The target was a putative nickel-responsive regulator from Candidatus Woesearchaeota, possibly a single domain of the full protein. The binding site centred on a helix near its C-terminus, together with the loop and strand that follow it and a second helix nearby.

Target sequence: MEKITRKSIAFGKKELPQFDRMIAKRGYKNRSEAVRDLVRDSLVKEKTEDPKSKMMATLTIVYNHHDHDVQHNLTHIQHHHPGLIISAMHTHMNKDDCMEVIVLRGKVRDIKSLGEMMIAAKGVRHGKLVLTGN

The starting binder was a 122-residue nanobody (VHH): QVQLVESGGGVVQAGGSLRLSCAASGSNFDDKSMAWYRQAPGNVRRLVAAISSSPGLTNYEDSVRGRFTISRDNAENTVSLQMNSLKPEDTAIYYCNVLSPEYSRDQTGDSWGQGTQVTVSS

The predicted pose of the binder on its target:
Amino acid sequence: MEKITRKSIAFGKKELPQFDRMIAKRGYKNRSEAVRDLVRDSLVKEKTEDPKSKMMATLTIVYNHHDHDVQHNLTHIQHHHPGLIISAMHTHMNKDDCMEVIVLRGKVRDIKSLGEMMIAAKGVRHGKLVLTGN
Amino acid sequence: QVQLVESGGGVVQAGGSLRLSCAASGSNFDDKSMAWYRQAPGNVRRLVAAISSSPGLTNYEDSVRGRFTISRDNAENTVSLQMNSLKPEDTAIYYCNVLSPEYSRDQTGDSWGQGTQVTVSS
């Protein structure tokens, strides 16, 4: 359980009704819950800009499994960067295409480098890297 | 912003070798994955080889795997492509550039250098 500190925040008169409508639409119970999430998201974003920070991430790729580059890169990473790939989930989408969800932990530089290289591999139709804390 | 200058191209016989060099200037070279691309006459520019900002991760197009070696020197801000066992099919203008982290296949809008011509004769 994290300790909480309480502080007041001032809003612009025109902005507050817009903010209240947005947070209600998103399902927040109150302003404090919403502001805490915004702060947390901003702090995570700041951390993703430091290449030495340690983070976790998911890399989702959709690729043609007849192209060998994806598997070659995964094998190479597992052999030469132990601990960077935590797990991988492989799913057949159709006869030609697979989806892979790869969970990563390590330095932001290593995670981003892996994501860039995997998404650029021959046969990858698209992919997305999502960085998160811890 | 990274500014890039390619060099090292030339005319060589099939089976020969060339080493291309890419001098990079600008901030954050060490944090960027780098790549070599090539464009043959009448074709689109295609990825040939890429090297990650972290050590040890490289990627090659199948047609060059085992013949080409990409490397980088962060102290000199350079990326190199050693090309061995060259074939006439390798004839193209070669370019280097940054490999974008959220990149689809759309290369338009990126800044490109003049490139360096590689011509492999039979």

Residues are numbered sequentially along each chain, without an antibody numbering scheme. All structures and binding effects described here were predicted by a model, and none is an experimental result.

At the start, the nanobody's CDR2 lay against the central helix, which runs from target R109 to A120, and reached target H76, I77 and H81 beside it. CDR1 hydrogen-bonded to target E116, while CDR3 touched E116, A120 and V124. Each design was made from the working design, the best one up to that point, and compared with it.

The S54Y replacement in CDR2 left predicted binding about the same. Serine had touched and hydrogen-bonded to target D110, with a backbone hydrogen bond to target S113. Tyrosine kept the D110 packing and the backbone bond, but hydrogen-bonded to target H81 instead and lay against it. Binder N59 also gained a hydrogen bond to target N73. The position accepted a large ring without net benefit, and serine stayed.

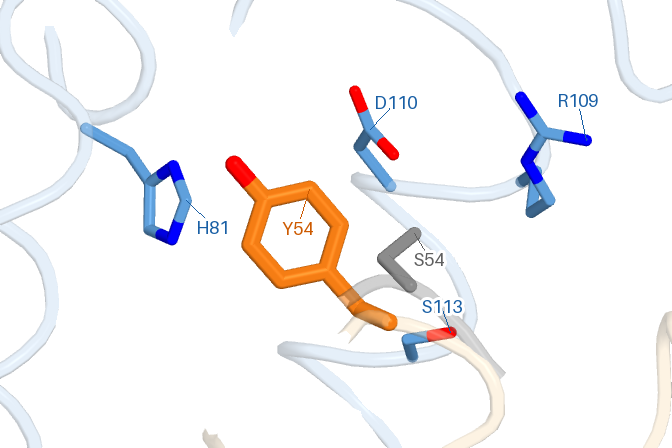
S54Y beside target H81, R109, D110 and S113, with the old side chain in gray, the new one in orange and target residues in blue. Each close-up shows one of several predicted models, with close polar atoms joined by dashes; only those that persist from model to model count as bonds in the text.

With S52K, also in CDR2, predicted binding was weaker. The small serine had rested against target M117, and the lysine variant could not be placed on the target with confidence. A long, charged side chain probably fitted poorly so close to the methionine.

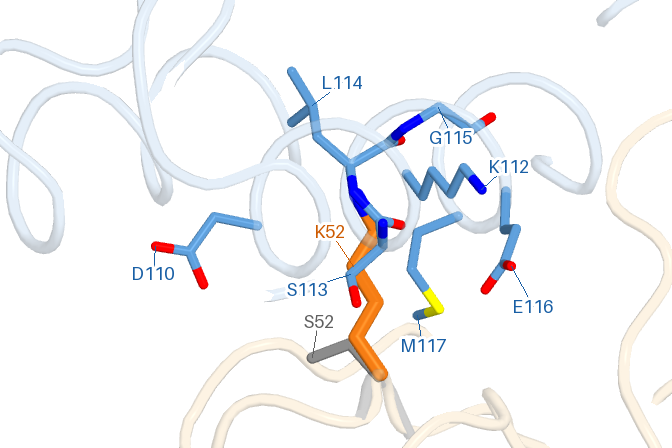
S52K laid onto the earlier pose, with target D110 and K112 through M117.

L99N in CDR3 ranked lower. Leucine had lain across target E116 and A120, one turn apart on the central helix. Asparagine gave no reliable pose, suggesting that a polar amide could not stand in for that hydrocarbon surface.

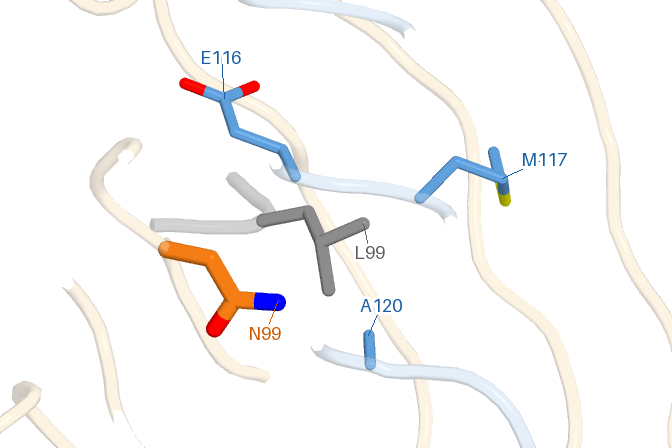
L99N with target E116, M117 and A120.

The S52I design was a poorer predicted binder, and its placement was uncertain. Isoleucine would ordinarily suit a methionine neighbour such as target M117, so the difficulty may have been its branched bulk or the loss of the serine hydroxyl.

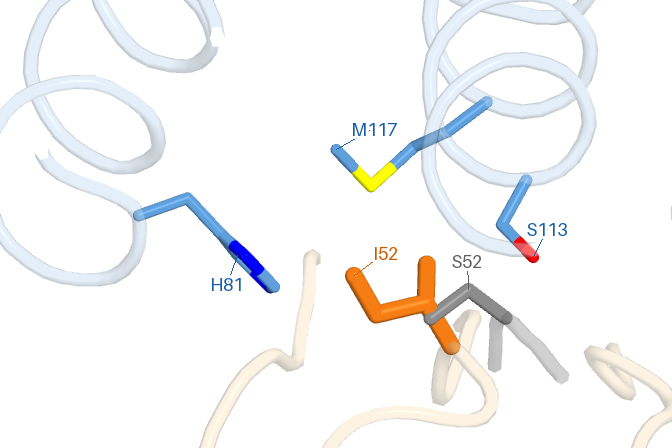
S52I with target H81, S113 and M117.

L99S weakened the modelled interaction, leaving no dependable pose. Serine is short and polar, and probably could not cover target E116 and A120 as leucine had.

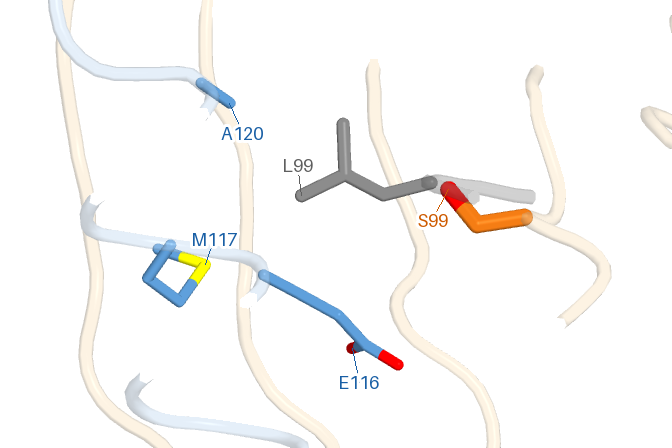
L99S laid onto the earlier pose, with target E116, M117 and A120.

S52R ranked lower, with no convincing arrangement on the target. Lysine, isoleucine and arginine differ in chemistry but are all larger than serine, so limited room beside target M117 was the simplest explanation for all three.

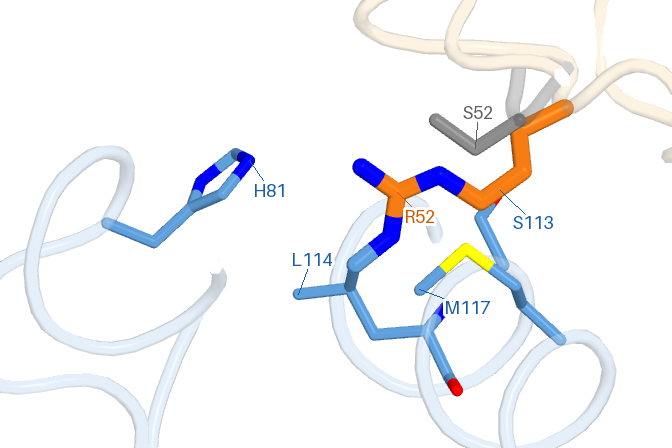
S52R with target H81, S113, L114 and M117.

Predicted binding was weaker with S53D in CDR2. Serine had touched target R109 and hydrogen-bonded to target S113. Aspartate might have paired with the arginine, but no trustworthy pose emerged. Unlike serine, a charged aspartate cannot donate a side-chain hydrogen bond, and it may also have been repelled by nearby target D110.

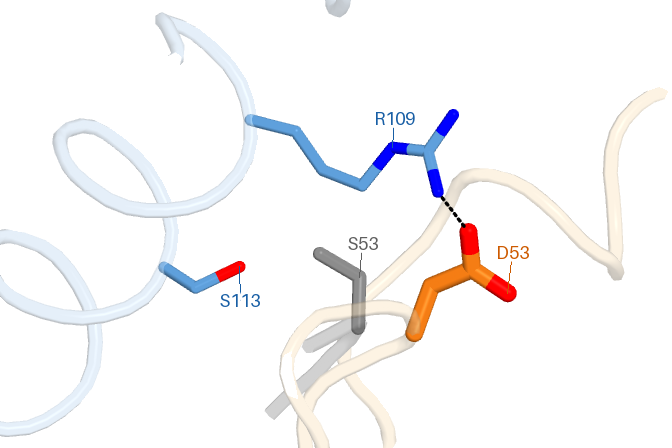
S53D with target R109 and S113.

Y103G in CDR3 made the modelled interaction stronger. Tyrosine had only grazed target I119, whereas glycine formed a backbone-to-backbone hydrogen bond with target G127. Binder P101 gained a similar bond with target L129, and binder S33 added packing and a backbone hydrogen bond with target E116. Removing the ring and freeing the backbone apparently let CDR3 settle along the target's strand. This became the working design.

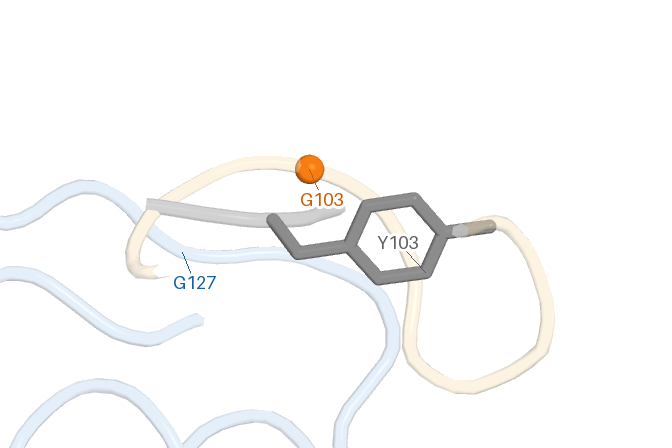
Y103G with target G127, the old binder laid onto the new pose.

A50D in CDR2 was a far poorer predicted binder. Alanine's methyl group had sat against target M117, and the aspartate variant had no reliable pose. Pressing a carboxylate against methionine would probably strip it of water without supplying a partner for its charge.

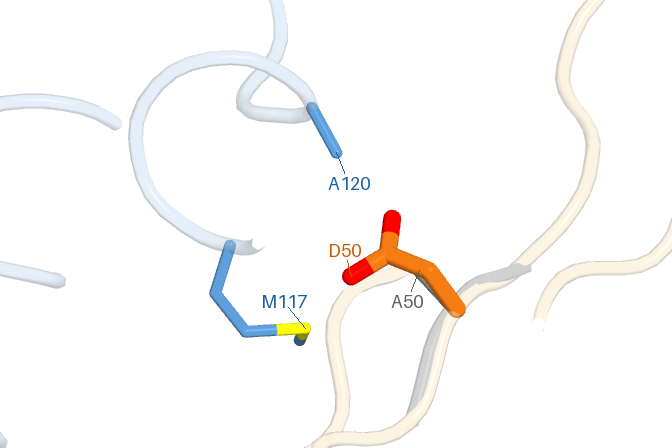
A50D laid onto the earlier pose, with target M117 and A120.

With L99R, predicted binding was much weaker. Arginine could in principle have formed a salt bridge with target E116, but the complex could not be modelled with confidence. Together with the asparagine and serine designs, this suggested that the patch over target E116 and A120 needed nonpolar cover more than a complementary charge.

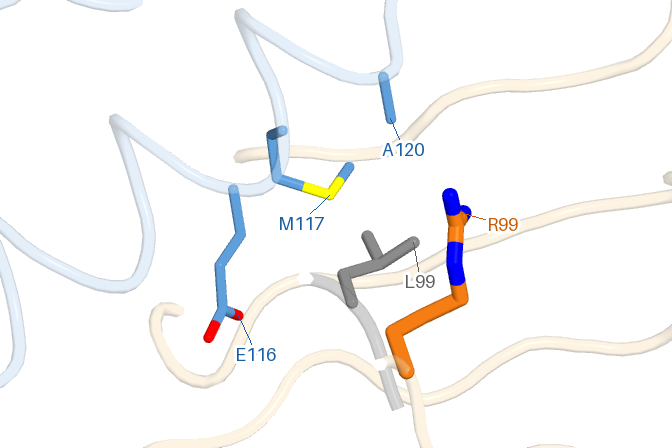
L99R with target E116, M117 and A120.

The P101L replacement in CDR3 ranked higher. Proline had touched target E116 and L129 and made a backbone hydrogen bond with L129. Leucine preserved all of this and also reached target K112 and G115. It probably filled the space between helix and strand more fully, using the opening left by glycine's lack of a side chain. The working design now carried P101L/Y103G.

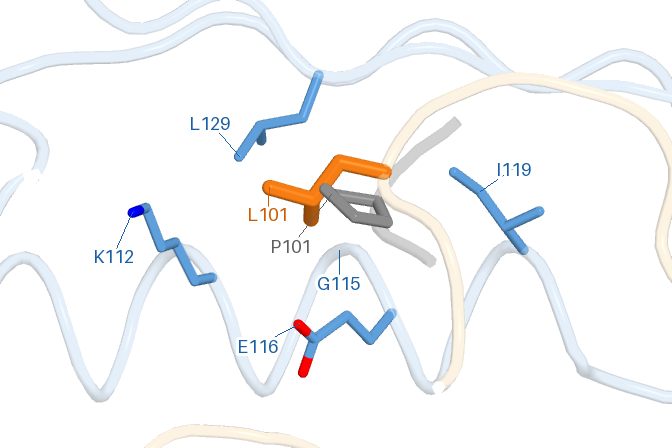
P101L with target K112, G115, E116, I119 and L129.

R105M in CDR3 made the modelled interaction much weaker. In the working design, arginine hydrogen-bonded to the backbone of target A120 and A121 and lay against both residues and K122. Methionine made no lasting contact. Binder N59 also lost its hydrogen bond to the target M117 backbone, and binder D62 its salt bridge with target K122. Arginine probably anchored this side of the interface through the exposed carbonyls at the helix end, a role that methionine's side chain cannot play.

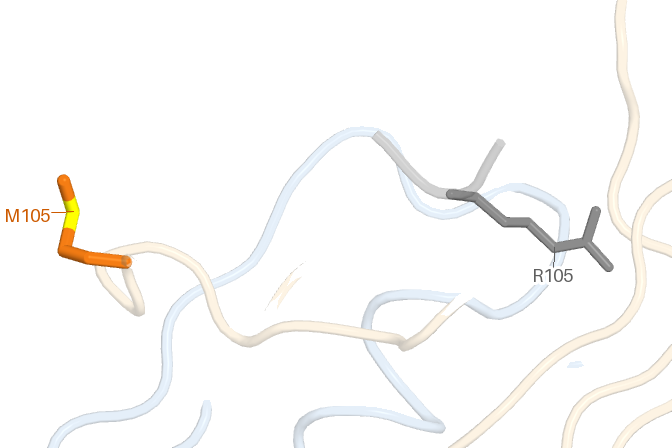
R105M, with the old binder laid onto the new pose and no target residues drawn.

D31Q in CDR1 left the ranking essentially unchanged. Aspartate and glutamine both rested against target P51, so this contact seemed indifferent to the change in length and charge. Aspartate was retained.

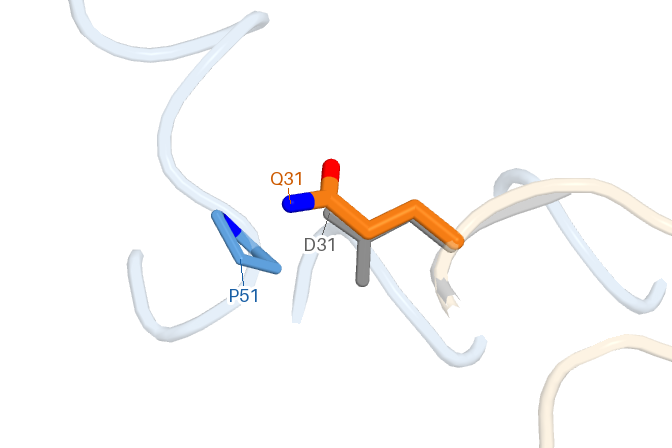
D31Q with target P51.

For G103A, predicted binding was weaker. Glycine's backbone bond with target G127 disappeared, and alanine had no persistent contact. Binder S53 gained a hydrogen bond to target S113, but binder S33 lost its backbone bond to target E116, and binder N59 lost its hold on target M117. Since both alanine and tyrosine fared worse than glycine, the close approach to the strand probably required either no side chain or a backbone shape that favors glycine.

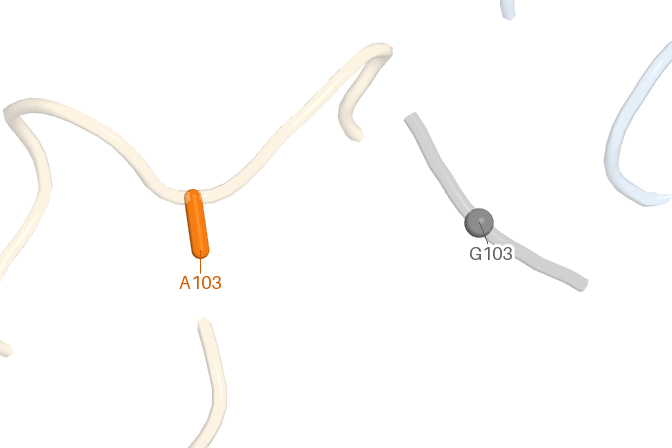
G103A, with the old binder laid onto the new pose and no target residues drawn.

P55L in CDR2 was a better predicted binder. Proline had made only glancing contact with target H81 in the working design. Leucine nestled among target I77, H81, L84, D110, S113 and L114, and its backbone hydrogen-bonded to H81. Binder D30 gained a backbone hydrogen bond to target R109, and binder S53 gained hydrogen bonds to target S113. Leucine appeared to fill a largely hydrophobic pocket that proline had left open, seating the neighbouring residues more closely. The replacement joined the working design.

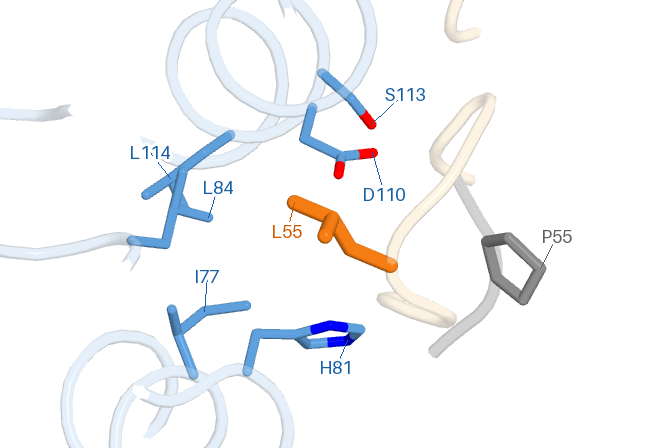
P55L with target I77, H81, L84, D110, S113 and L114, the old binder laid onto the new pose.

N59M in CDR2 made no appreciable difference to predicted binding. Asparagine had touched target M117 and hydrogen-bonded to its backbone and to target N73. Methionine traded those bonds for wider packing over target M117, A120 and A121. Binder D30 and S53 lost backbone bonds to target R109, and binder R105 lost contact with target K122. The gains and losses seemed to cancel, and asparagine stayed.

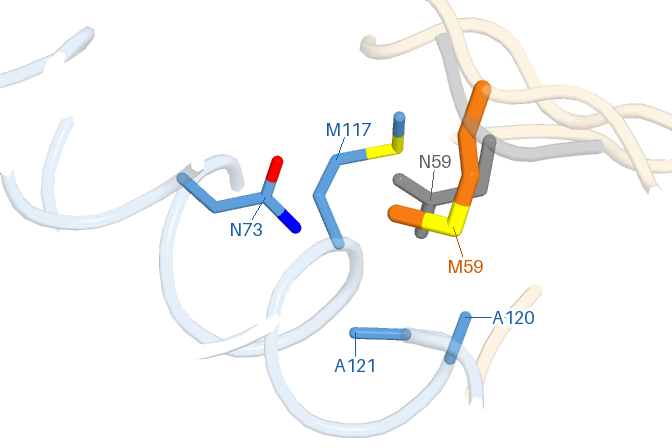
N59M with target N73, M117, A120 and A121.

The A50Y design ranked lower. Tyrosine kept alanine's contact with target M117 and extended to target A120, but binder N59 lost its packing on M117 and its hydrogen bonds to N73 and the M117 backbone. The ring probably crowded out its neighbour. With aspartate also disfavored, position 50 appeared to suit a small, nonpolar residue.

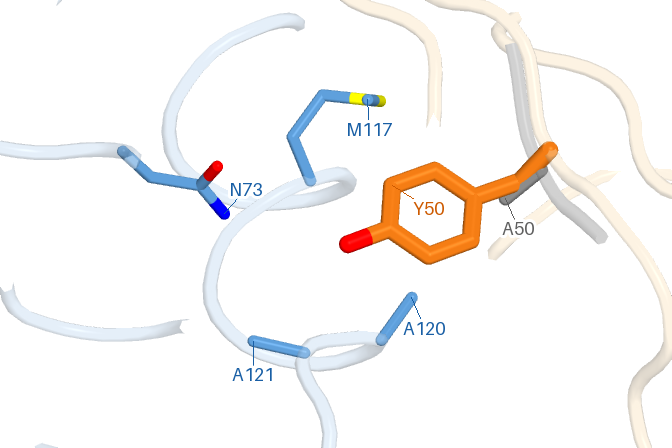
A50Y with target N73, M117, A120 and A121.

The best design overall was P55L/P101L/Y103G. It ranked far higher than the starting nanobody, and its interface was predicted with confidence.

Final sequence: QVQLVESGGGVVQAGGSLRLSCAASGSNFDDKSMAWYRQAPGNVRRLVAAISSSLGLTNYEDSVRGRFTISRDNAENTVSLQMNSLKPEDTAIYYCNVLSLEGSRDQTGDSWGQGTQVTVSS

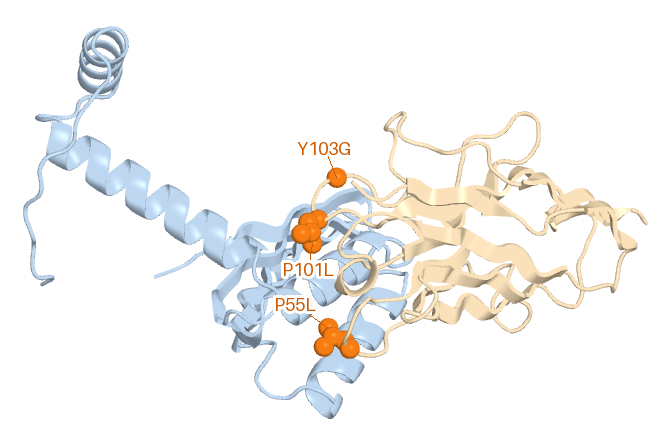
The final complex, with the target in pale blue, the binder in pale orange and the side chains that differ from the start as orange spheres.

Taken together, the predictions favored a binder that covered the central helix with leucines and used hydrogen bonds along its edges. Binder L55 filled the pocket lined by target I77, H81, L84 and L114, binder L99 covered target E116 and A120, and binder L101 bridged helix and strand. Glycine was preferred at binder position 103, where the backbone paired with target G127, and arginine at 105, where it held the backbone of target A120 and A121. Small residues suited binder positions 50, 52 and 53, with alanine and serine against target M117 and serine bonding to target S113. Binder positions 31, 54 and 59 each tolerated the one alternative tried, without gain. The changes to avoid, according to the predictions, were added bulk or charge at 50 and 52, aspartate at 53, polar or charged residues at 99, even a methyl group at 103, and loss of the hydrogen-bonding arginine at 105.